Student: What is the target, and where does the binder sit?

Tutor: It is a Sphingomonadaceae general stress protein containing an FMN-binding split barrel domain. A 66-residue minibinder lays two helices across a site made mostly of loops and helices, with both aromatic and charged side chains.

Student: Here is the target sequence: MADSANRDQELKQMFWKELASSPFMMIGLQGVEDSRTRPWTAQIDPADGEDKEDGGTIYFFGSKSDHLVQGLGTNNRAVATYVSKGHNIFAHVHGTLTPVNDRALVEKLWNPFIASWYKDGKDDPDLALLRFDTENADIWKSESGATLVAAALRMLGRDPGEDHQRANRAEVTV

And the starting binder: GMSEAEYRKFAKQLSKDANEEVMKRLEREGITPDSDDAFSRFYELDYKFKRRAVANGGKPDPTMLD

Predicted structure:
């Protein structure tokens, strides 16, 4: 019991650490466009605490012309999937995605890589800032490079065992 | 505390300082914009700088990356 909770906490901390330096996620709205996902770059507010006991917050810079963003008025349930750069952390994350109008946060998270996507910079009329409040996640850690070790964050309500065999087999066939 | 305008100014300056110091650090590490690791290393260092500056009462300095 205590050892399981320590492992869950360790995997959660690894997820956030990896995301901070390798920030690509595939994100989409549940039930919209057959749950189609697209790649967005995750931003983490440096003022947020490291102890994300009840979930955390991920920000995305997106495009107001994107169908996902246009659909947020009717459905804000989102899923984001993640593979770290070193292929040692995999995640499937559920949460709530909402647009935010926070110019200070735009300023705080801005950087040259984000700027390259917006011709008019921070004042680009197509610029959207989106808040993803994470709720529950499945996190897998690769221990051998060919095998995933599934971990469920049980306090977040997911049992990882039954669906992970397909992901493991696909990776092994490479 | 801070008004909305003061907070925006703080956030803008924080990002400017972080980006400048991170770019200097990348140059010293021999990482160019075209390097395969430029994106990931930038994000790691930029977050590290900003987080440490916030922990230091919002006062960044050049040693934040060391």
């Amino acid at each position: 019991m205590a050892d399981s909770a320590n492992r869950d906490q360790e995997l959660k901390q690894m997820f956030w650490k990896e995301l901070a330096s390798s920030p690509f996620m595939m994100i989409g709205l549940q039930g919209v466009e057959d749950s189609r996902t697209r790649p967005w770059t995750a931003q983490i507010d440096p003022a947020d605490g490291e102890d994300k006991e009840d979930g955390g917050t991920i920000y995305f810079f997106g495009s107001k012309s994107d169908h996902l963003v246009q659909g947020l008025g009717t459905n804000n349930r989102a899923v984001a999937t993640y593979v770290s750069k070193g292929h040692n952390i995999f995640a499937h994350v559920h949460g709530t995605l909402t647009p935010v109008n926070d110019r200070a946060l735009v300023e705080k998270l801005w950087n040259p890589f984000i700027a390259s996507w917006y011709k008019d910079g921070k004042d680009d009329p197509d610029l959207a800032l989106l808040r993803f409040d994470t709720e529950n996640a499945d996190i897998w850690k690769s221990e051998s490079g060919a095998t995933l070790v599934a971990a469920a964050l049980r306090m977040l309500g997911r049992d990882p065992g039954e669906d992970h065999q397909r992901a493991n087999r696909a990776e092994v066939t490479v | 505390g801070m008004s909305e305008a003061e907070y925006r100014k703080f956030a803008k300056q924080l990002s400017k300082d972080a980006n400048e110091e991170v770019m200097k650090r990348l140059e010293r590490e021999g990482i160019t914009p075209d390097s395969d690791d430029a994106f990931s290393r930038f994000y790691e260092l930029d977050y590290k700088f900003k987080r440490r500056a916030v922990a230091n009462g919002g006062k960044p300095d050049p040693t934040m990356l060391d």

How are its mutants judged?

Tutor: Each is compared with the parent, the best design so far. All structures and binding effects here are computed, not measured.

Student: Say what Asn19Thr in the binder does to the interaction.

Tutor: It is predicted to tighten it, and this mutant becomes the parent. On helix 1, Asn19 rests against target Asn111, whereas threonine meets target Pro112. Its methyl group may suit the nonpolar proline ring. The gain comes although binder Arg51 loses its salt bridge to target Glu50.

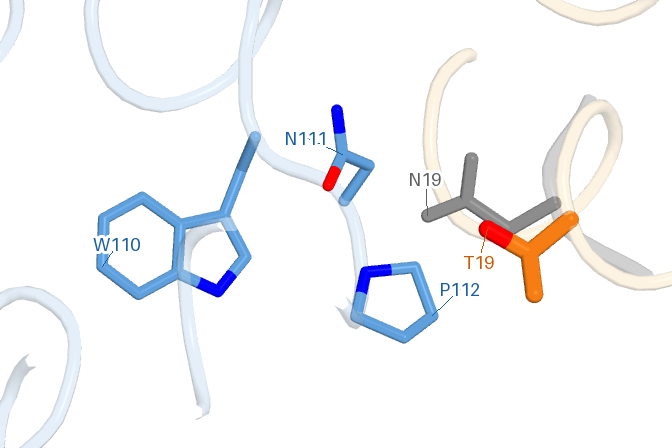
Asn19Thr, with the old side chain gray, the new one orange, and target Trp110, Asn111 and Pro112 blue. Only one of the repeated predictions is pictured each time, with dashes for its possible hydrogen bonds; the text follows the consensus of the predictions, so the two can differ.

Student: Does Lys50Arg impair binding?

Tutor: Yes, predicted binding is impaired, so lysine stays. Both side chains reach from helix 2 to target Pro46 and hydrogen-bond to the backbone of target Lys108 and Trp110. Arginine's broader tip may disturb its neighbours, since binder Tyr43 loses touch with target Phe113, and binder Tyr47 with target Pro46.

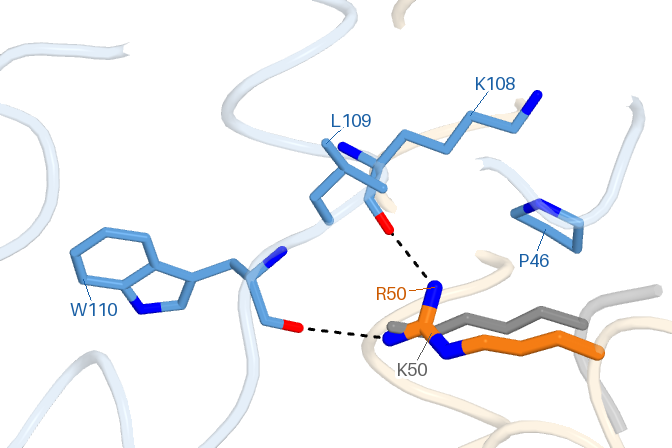
Lys50Arg beside target Pro46, Lys108, Leu109 and Trp110.

Student: What consequence does Glu27Lys have?

Tutor: Essentially none in the prediction, and the parent stands. Neither side chain at this helix 1 position keeps contact with the target, which probably explains why reversing the charge is tolerated.

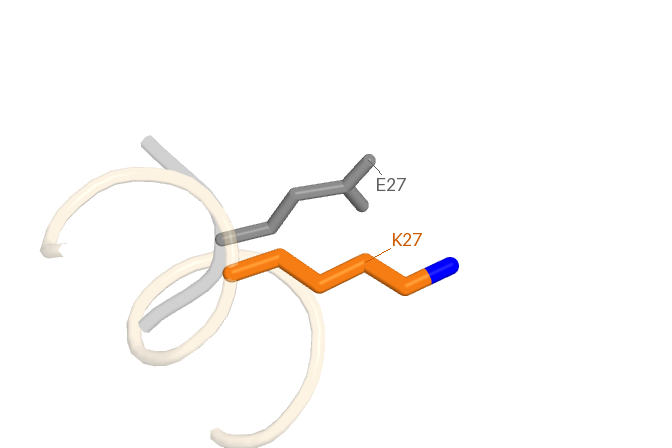
Glu27Lys, with no target residue near enough to show.

Student: How does Arg8Lys fare against the parent?

Tutor: It is predicted to fare worse and is dropped. On helix 1, Arg8 lies against target Arg103 and Ala104. Lysine keeps those contacts, is likewise positive near Arg103, and also touches target Glu107, so the contacts do not explain the loss.

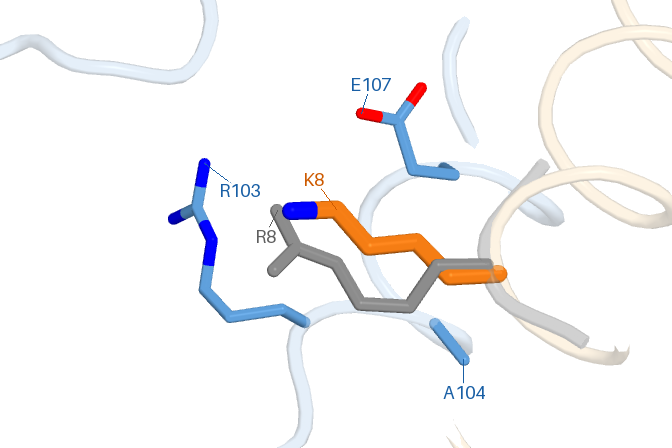
Arg8Lys near target Arg103, Ala104 and Glu107.

Student: What does Phe42Gly do to the interaction?

Tutor: It loosens the modelled interaction, so phenylalanine stays. Its ring projects from helix 2 onto target Asn111, Pro112 and Phe113, while glycine only grazes Phe113. New contacts form elsewhere, but apparently cannot make up for uncovering this loop. Glycine may also destabilize the helix.

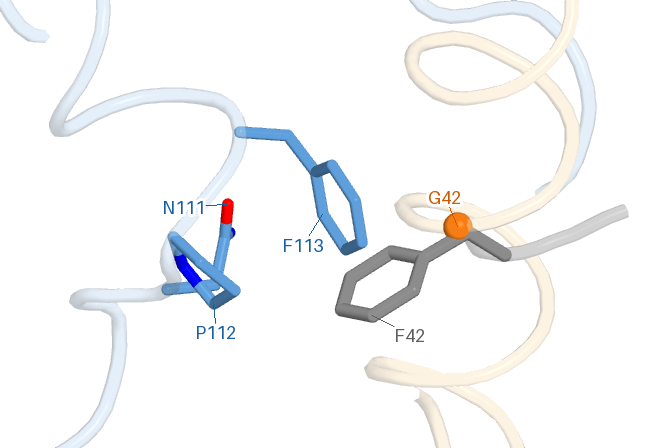
Phe42Gly against target Asn111, Pro112 and Phe113.

Student: Does Ala11His impair binding?

Tutor: Yes, severely according to the prediction, and it is discarded. Both residues sit on helix 1 against target Glu107 and Lys108. With the partners unchanged, a plausible reading is that the helices approach closely enough for a methyl group but leave little room for a ring.

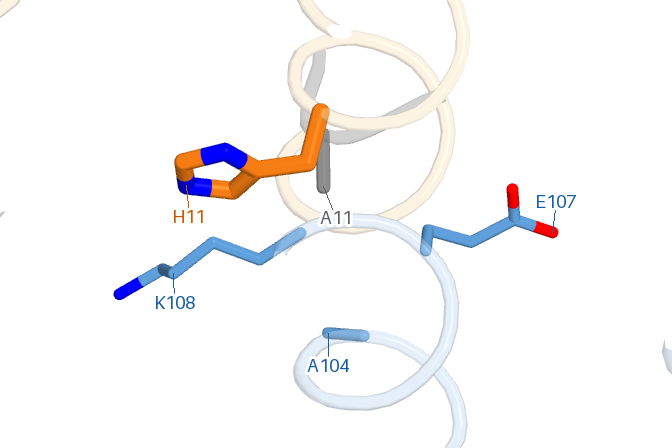
Ala11His facing target Ala104, Glu107 and Lys108.

Student: What consequence does Val54Leu have for binding?

Tutor: Predicted binding becomes stronger, and Leu54 joins Thr19 in the parent. Both side chains on helix 2 touch target Pro46 and Ala47, but the longer leucine may fit this nonpolar patch more snugly, and it generally favors helices. Binder Arg51 also regains its salt bridge with target Glu50.

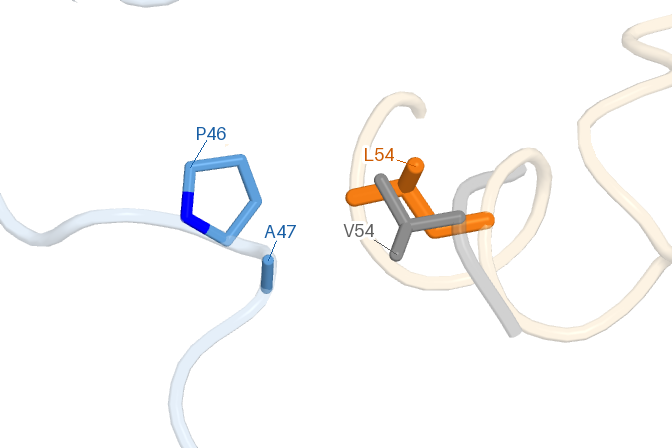
Val54Leu beside target Pro46 and Ala47.

Student: Briefly, how does Lys50Leu compare with that parent?

Tutor: It is predicted to fare far worse and is rejected. Lys50 touches target Pro46 and donates a hydrogen bond to the backbone of target Lys108, which leucine's side chain cannot do. The mutant cannot be placed reliably on the target, so its contacts are unknown. Given the arginine result, both lysine's slim shape and its charged tip may matter.

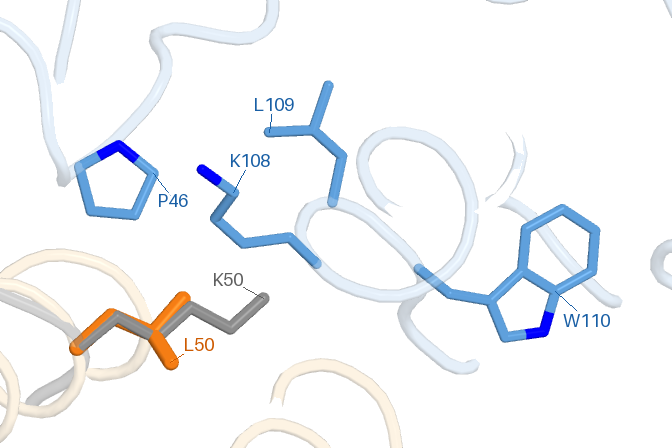
Lys50Leu overlaid on the parent's pose, with target Pro46, Lys108, Leu109 and Trp110.

Student: Say what Ala38Tyr + Phe39Ser does to the interaction.

Tutor: The pair tightens the computed interaction, and both substitutions enter the parent. On helix 2, Ala38 has no lasting target contact, while Phe39 spans target Pro23, Phe24, Thr41 and Phe113. Afterwards, Tyr38 and Ser39 both meet Phe113, and binder Ser40 reaches Phe24, although binder Tyr43 loses its hydrogen bonds to target Gln43 and Asn111. Moving the aromatic ring may improve the fit around Phe113, but neither substitution can be credited alone.

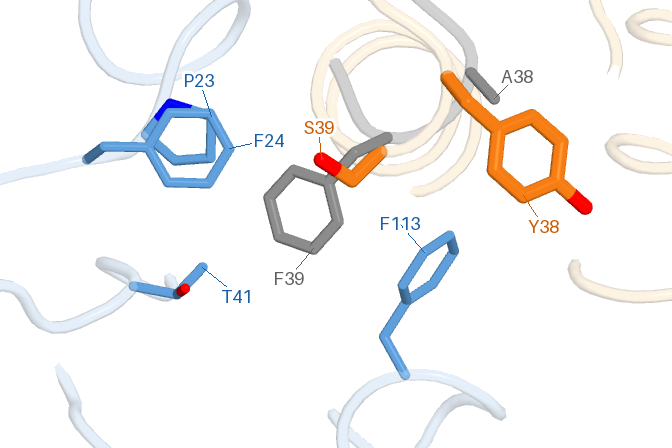
Ala38Tyr + Phe39Ser with target Pro23, Phe24, Thr41 and Phe113.

Student: Does Ser40Gly impair binding?

Tutor: No, predicted binding is left intact, and the parent keeps serine. Ser40 on helix 2 leans on target Phe24, while glycine merely brushes it and target Ser21. The serine contact therefore seems to contribute little.

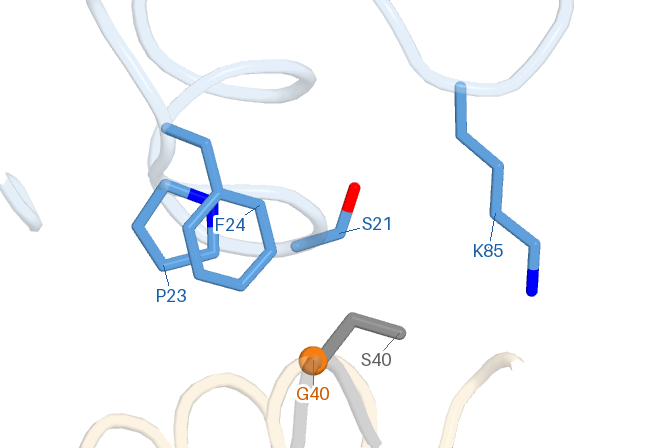
Ser40Gly near target Ser21, Pro23, Phe24 and Lys85.

Student: What follows from Phe42Val + Tyr47Phe?

Tutor: Binding is expected to weaken, so neither is kept. Of target Asn111, Pro112 and Phe113, the smaller Val42 retains only Pro112. Further along helix 2, Phe47 keeps tyrosine's contacts with target Ala20, Ile44 and Pro46. Reduced loop coverage would agree with Phe42Gly, but the two substitutions' effects are not separated here.

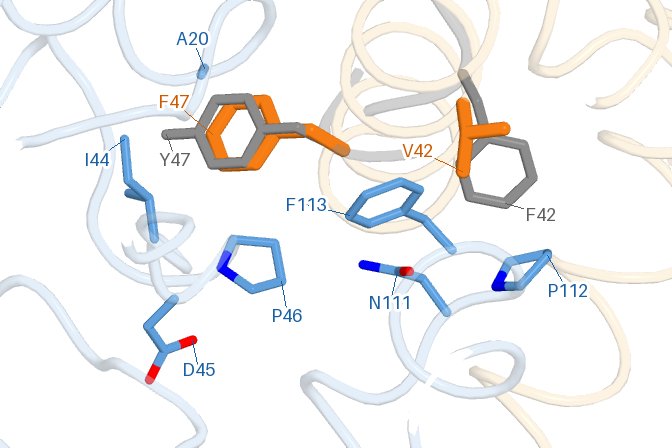
Phe42Val + Tyr47Phe with target Ala20, Ile44, Pro46, Asn111, Pro112 and Phe113.

Student: How does Ser40Asp fare?

Tutor: Far worse than the parent in the prediction, and it is dropped. Aspartate exchanges serine's contact with target Phe24 for target Ser22 and Lys85, even forming a salt bridge with the lysine. Since glycine is tolerated, the trouble is probably added bulk or charge. A salt bridge does not always repay the cost of stripping water from a carboxylate.

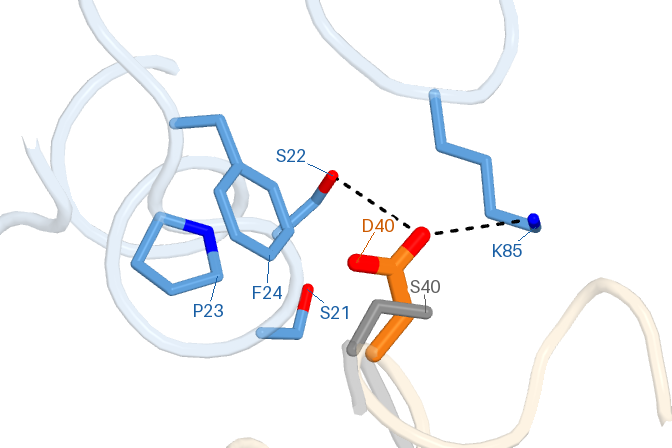
Ser40Asp among target Ser21, Ser22, Pro23, Phe24 and Lys85.

Student: What does Ser39Val do to the interaction?

Tutor: Nothing notable; the modelled interaction holds, and Ser39 stays. Valine keeps the contact with target Phe113 and adds target Phe24. Meanwhile binder Tyr43 regains a hydrogen bond to target Asn111 but leaves Phe113, so gains and losses may cancel.

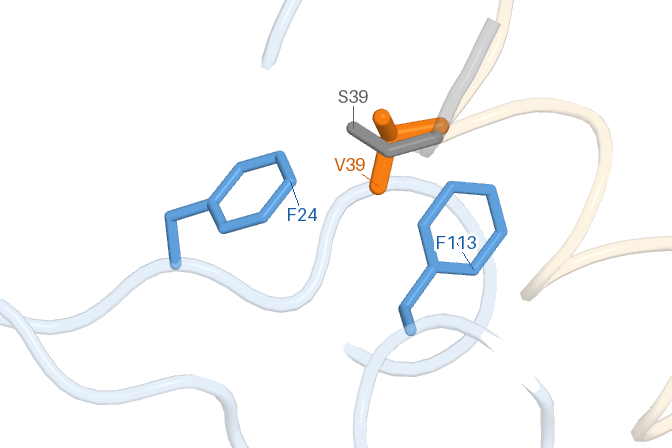
Ser39Val beside target Phe24 and Phe113.

Student: Is binding impaired by Arg8Phe?

Tutor: Yes, predicted binding falls sharply, so arginine remains. Phenylalanine still touches target Arg103 but trades target Ala104 for Glu107. A rigid nonpolar ring may sit poorly among these charges. As lysine also falls short, arginine's particular reach and shape seem to matter beyond its charge.

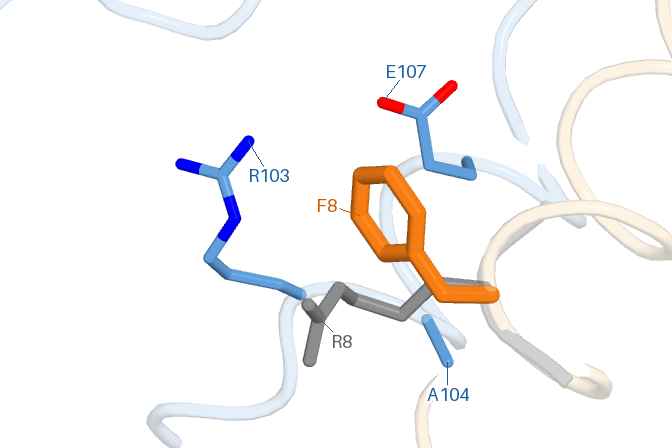
Arg8Phe next to target Arg103 and Glu107.

Student: What consequence does Leu14Glu have?

Tutor: Computed binding becomes much weaker, and leucine is retained. Either residue on helix 1 only skims target Lys108, so direct contact explains little. Elsewhere, binder Tyr7 loses its packing against Lys108, and binder Arg51 its hydrogen bond to the backbone of target Asp48. Leucine may support the binder's own fold in a way that charged glutamate cannot.

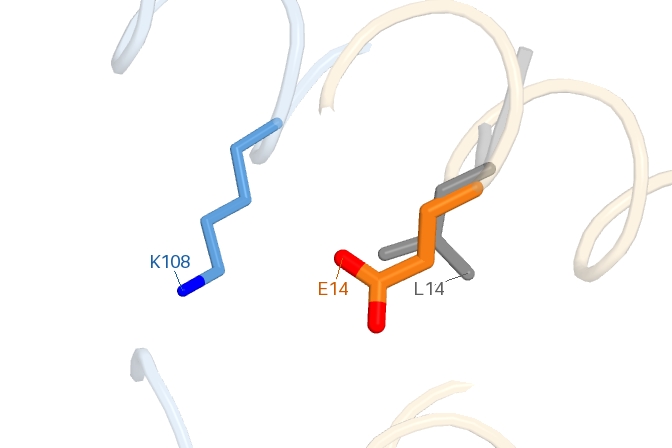
Leu14Glu near target Lys108.

Student: How does Tyr47Arg fare?

Tutor: About equally in the prediction, so the parent is unchanged. Arginine keeps tyrosine's contacts with target Ala20 and Ile44, loses target Pro46, and hydrogen-bonds to the backbone of target Ala20 and Ala42. Those bonds may compensate for the lost ring.

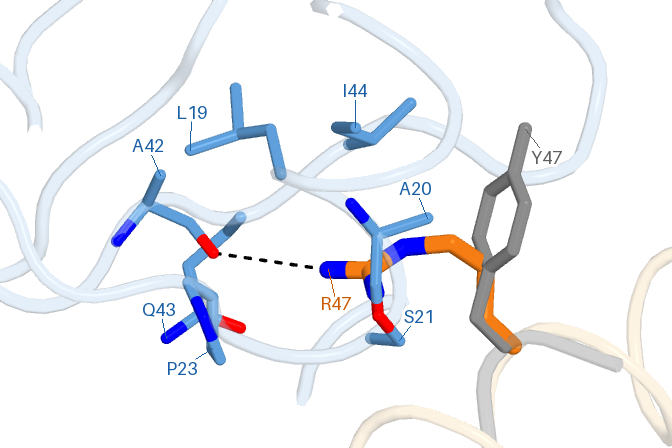
Tyr47Arg with nearby target residues including Ala20, Ala42 and Ile44.

Student: Say what Glu44Arg does to the interaction.

Tutor: It is expected to hold much as before, and the substitution is not adopted. Both residues on helix 2 lie against target Ser21, an uncharged partner that presumably has little preference between the two charges.

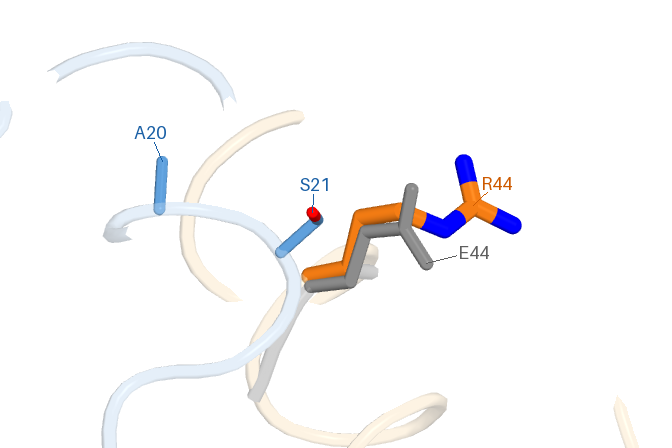
Glu44Arg beside target Ala20 and Ser21.

Student: Does Lys12Asp impair binding?

Tutor: No, predicted binding stays about level, and the parent keeps lysine. Both residues on helix 1 touch target Glu107. Aspartate brings a negative charge close to that glutamate but also forms a salt bridge with target Lys122, so repulsion and attraction may balance.

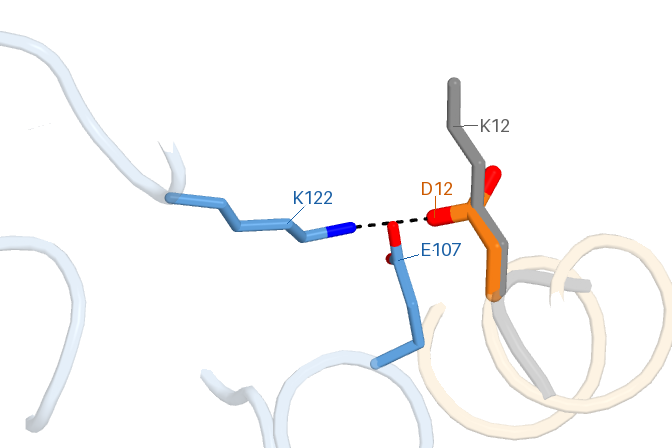
Lys12Asp with target Glu107 and Lys122.

Student: Which design is best overall?

Tutor: The one carrying Asn19Thr + Ala38Tyr + Phe39Ser + Val54Leu. It is predicted to bind far better than the starting design, and its interface is modelled with confidence.

Its sequence is: GMSEAEYRKFAKQLSKDATEEVMKRLEREGITPDSDDYSSRFYELDYKFKRRALANGGKPDPTMLD

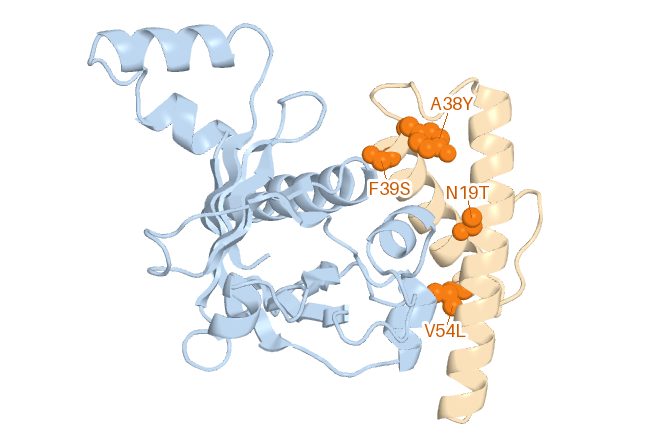
The final complex, with the target pale blue, the binder pale orange, and side chains that differ from the start as orange spheres.

Student: What does this target want from a binder?

Tutor: On binder helix 1, the predictions favor arginine at 8 beside target Arg103 and Ala104, a small residue at 11 against target Glu107 and Lys108, and threonine at 19 on target Pro112. They also favor keeping leucine at 14, perhaps for the fold.

On helix 2, they favor an aromatic ring at 42 over the target loop from Asn111 to Phe113, with tyrosine at 38 paired with a smallish residue at 39. Lysine suits 50, where it reaches the target backbone, and leucine suits 54, against target Pro46 and Ala47. Binder Tyr7, Ser15, Tyr43 and Arg51 also line the interface, though no mutant tests them directly.

Binder positions 12, 27 and 44 tolerate charge reversal, and 47 accepts arginine. The predictions argue against shrinking 42 or making even conservative swaps at 8 and 50, and most strongly against phenylalanine at 8, histidine at 11, leucine at 50, and acidic side chains at 14 or 40.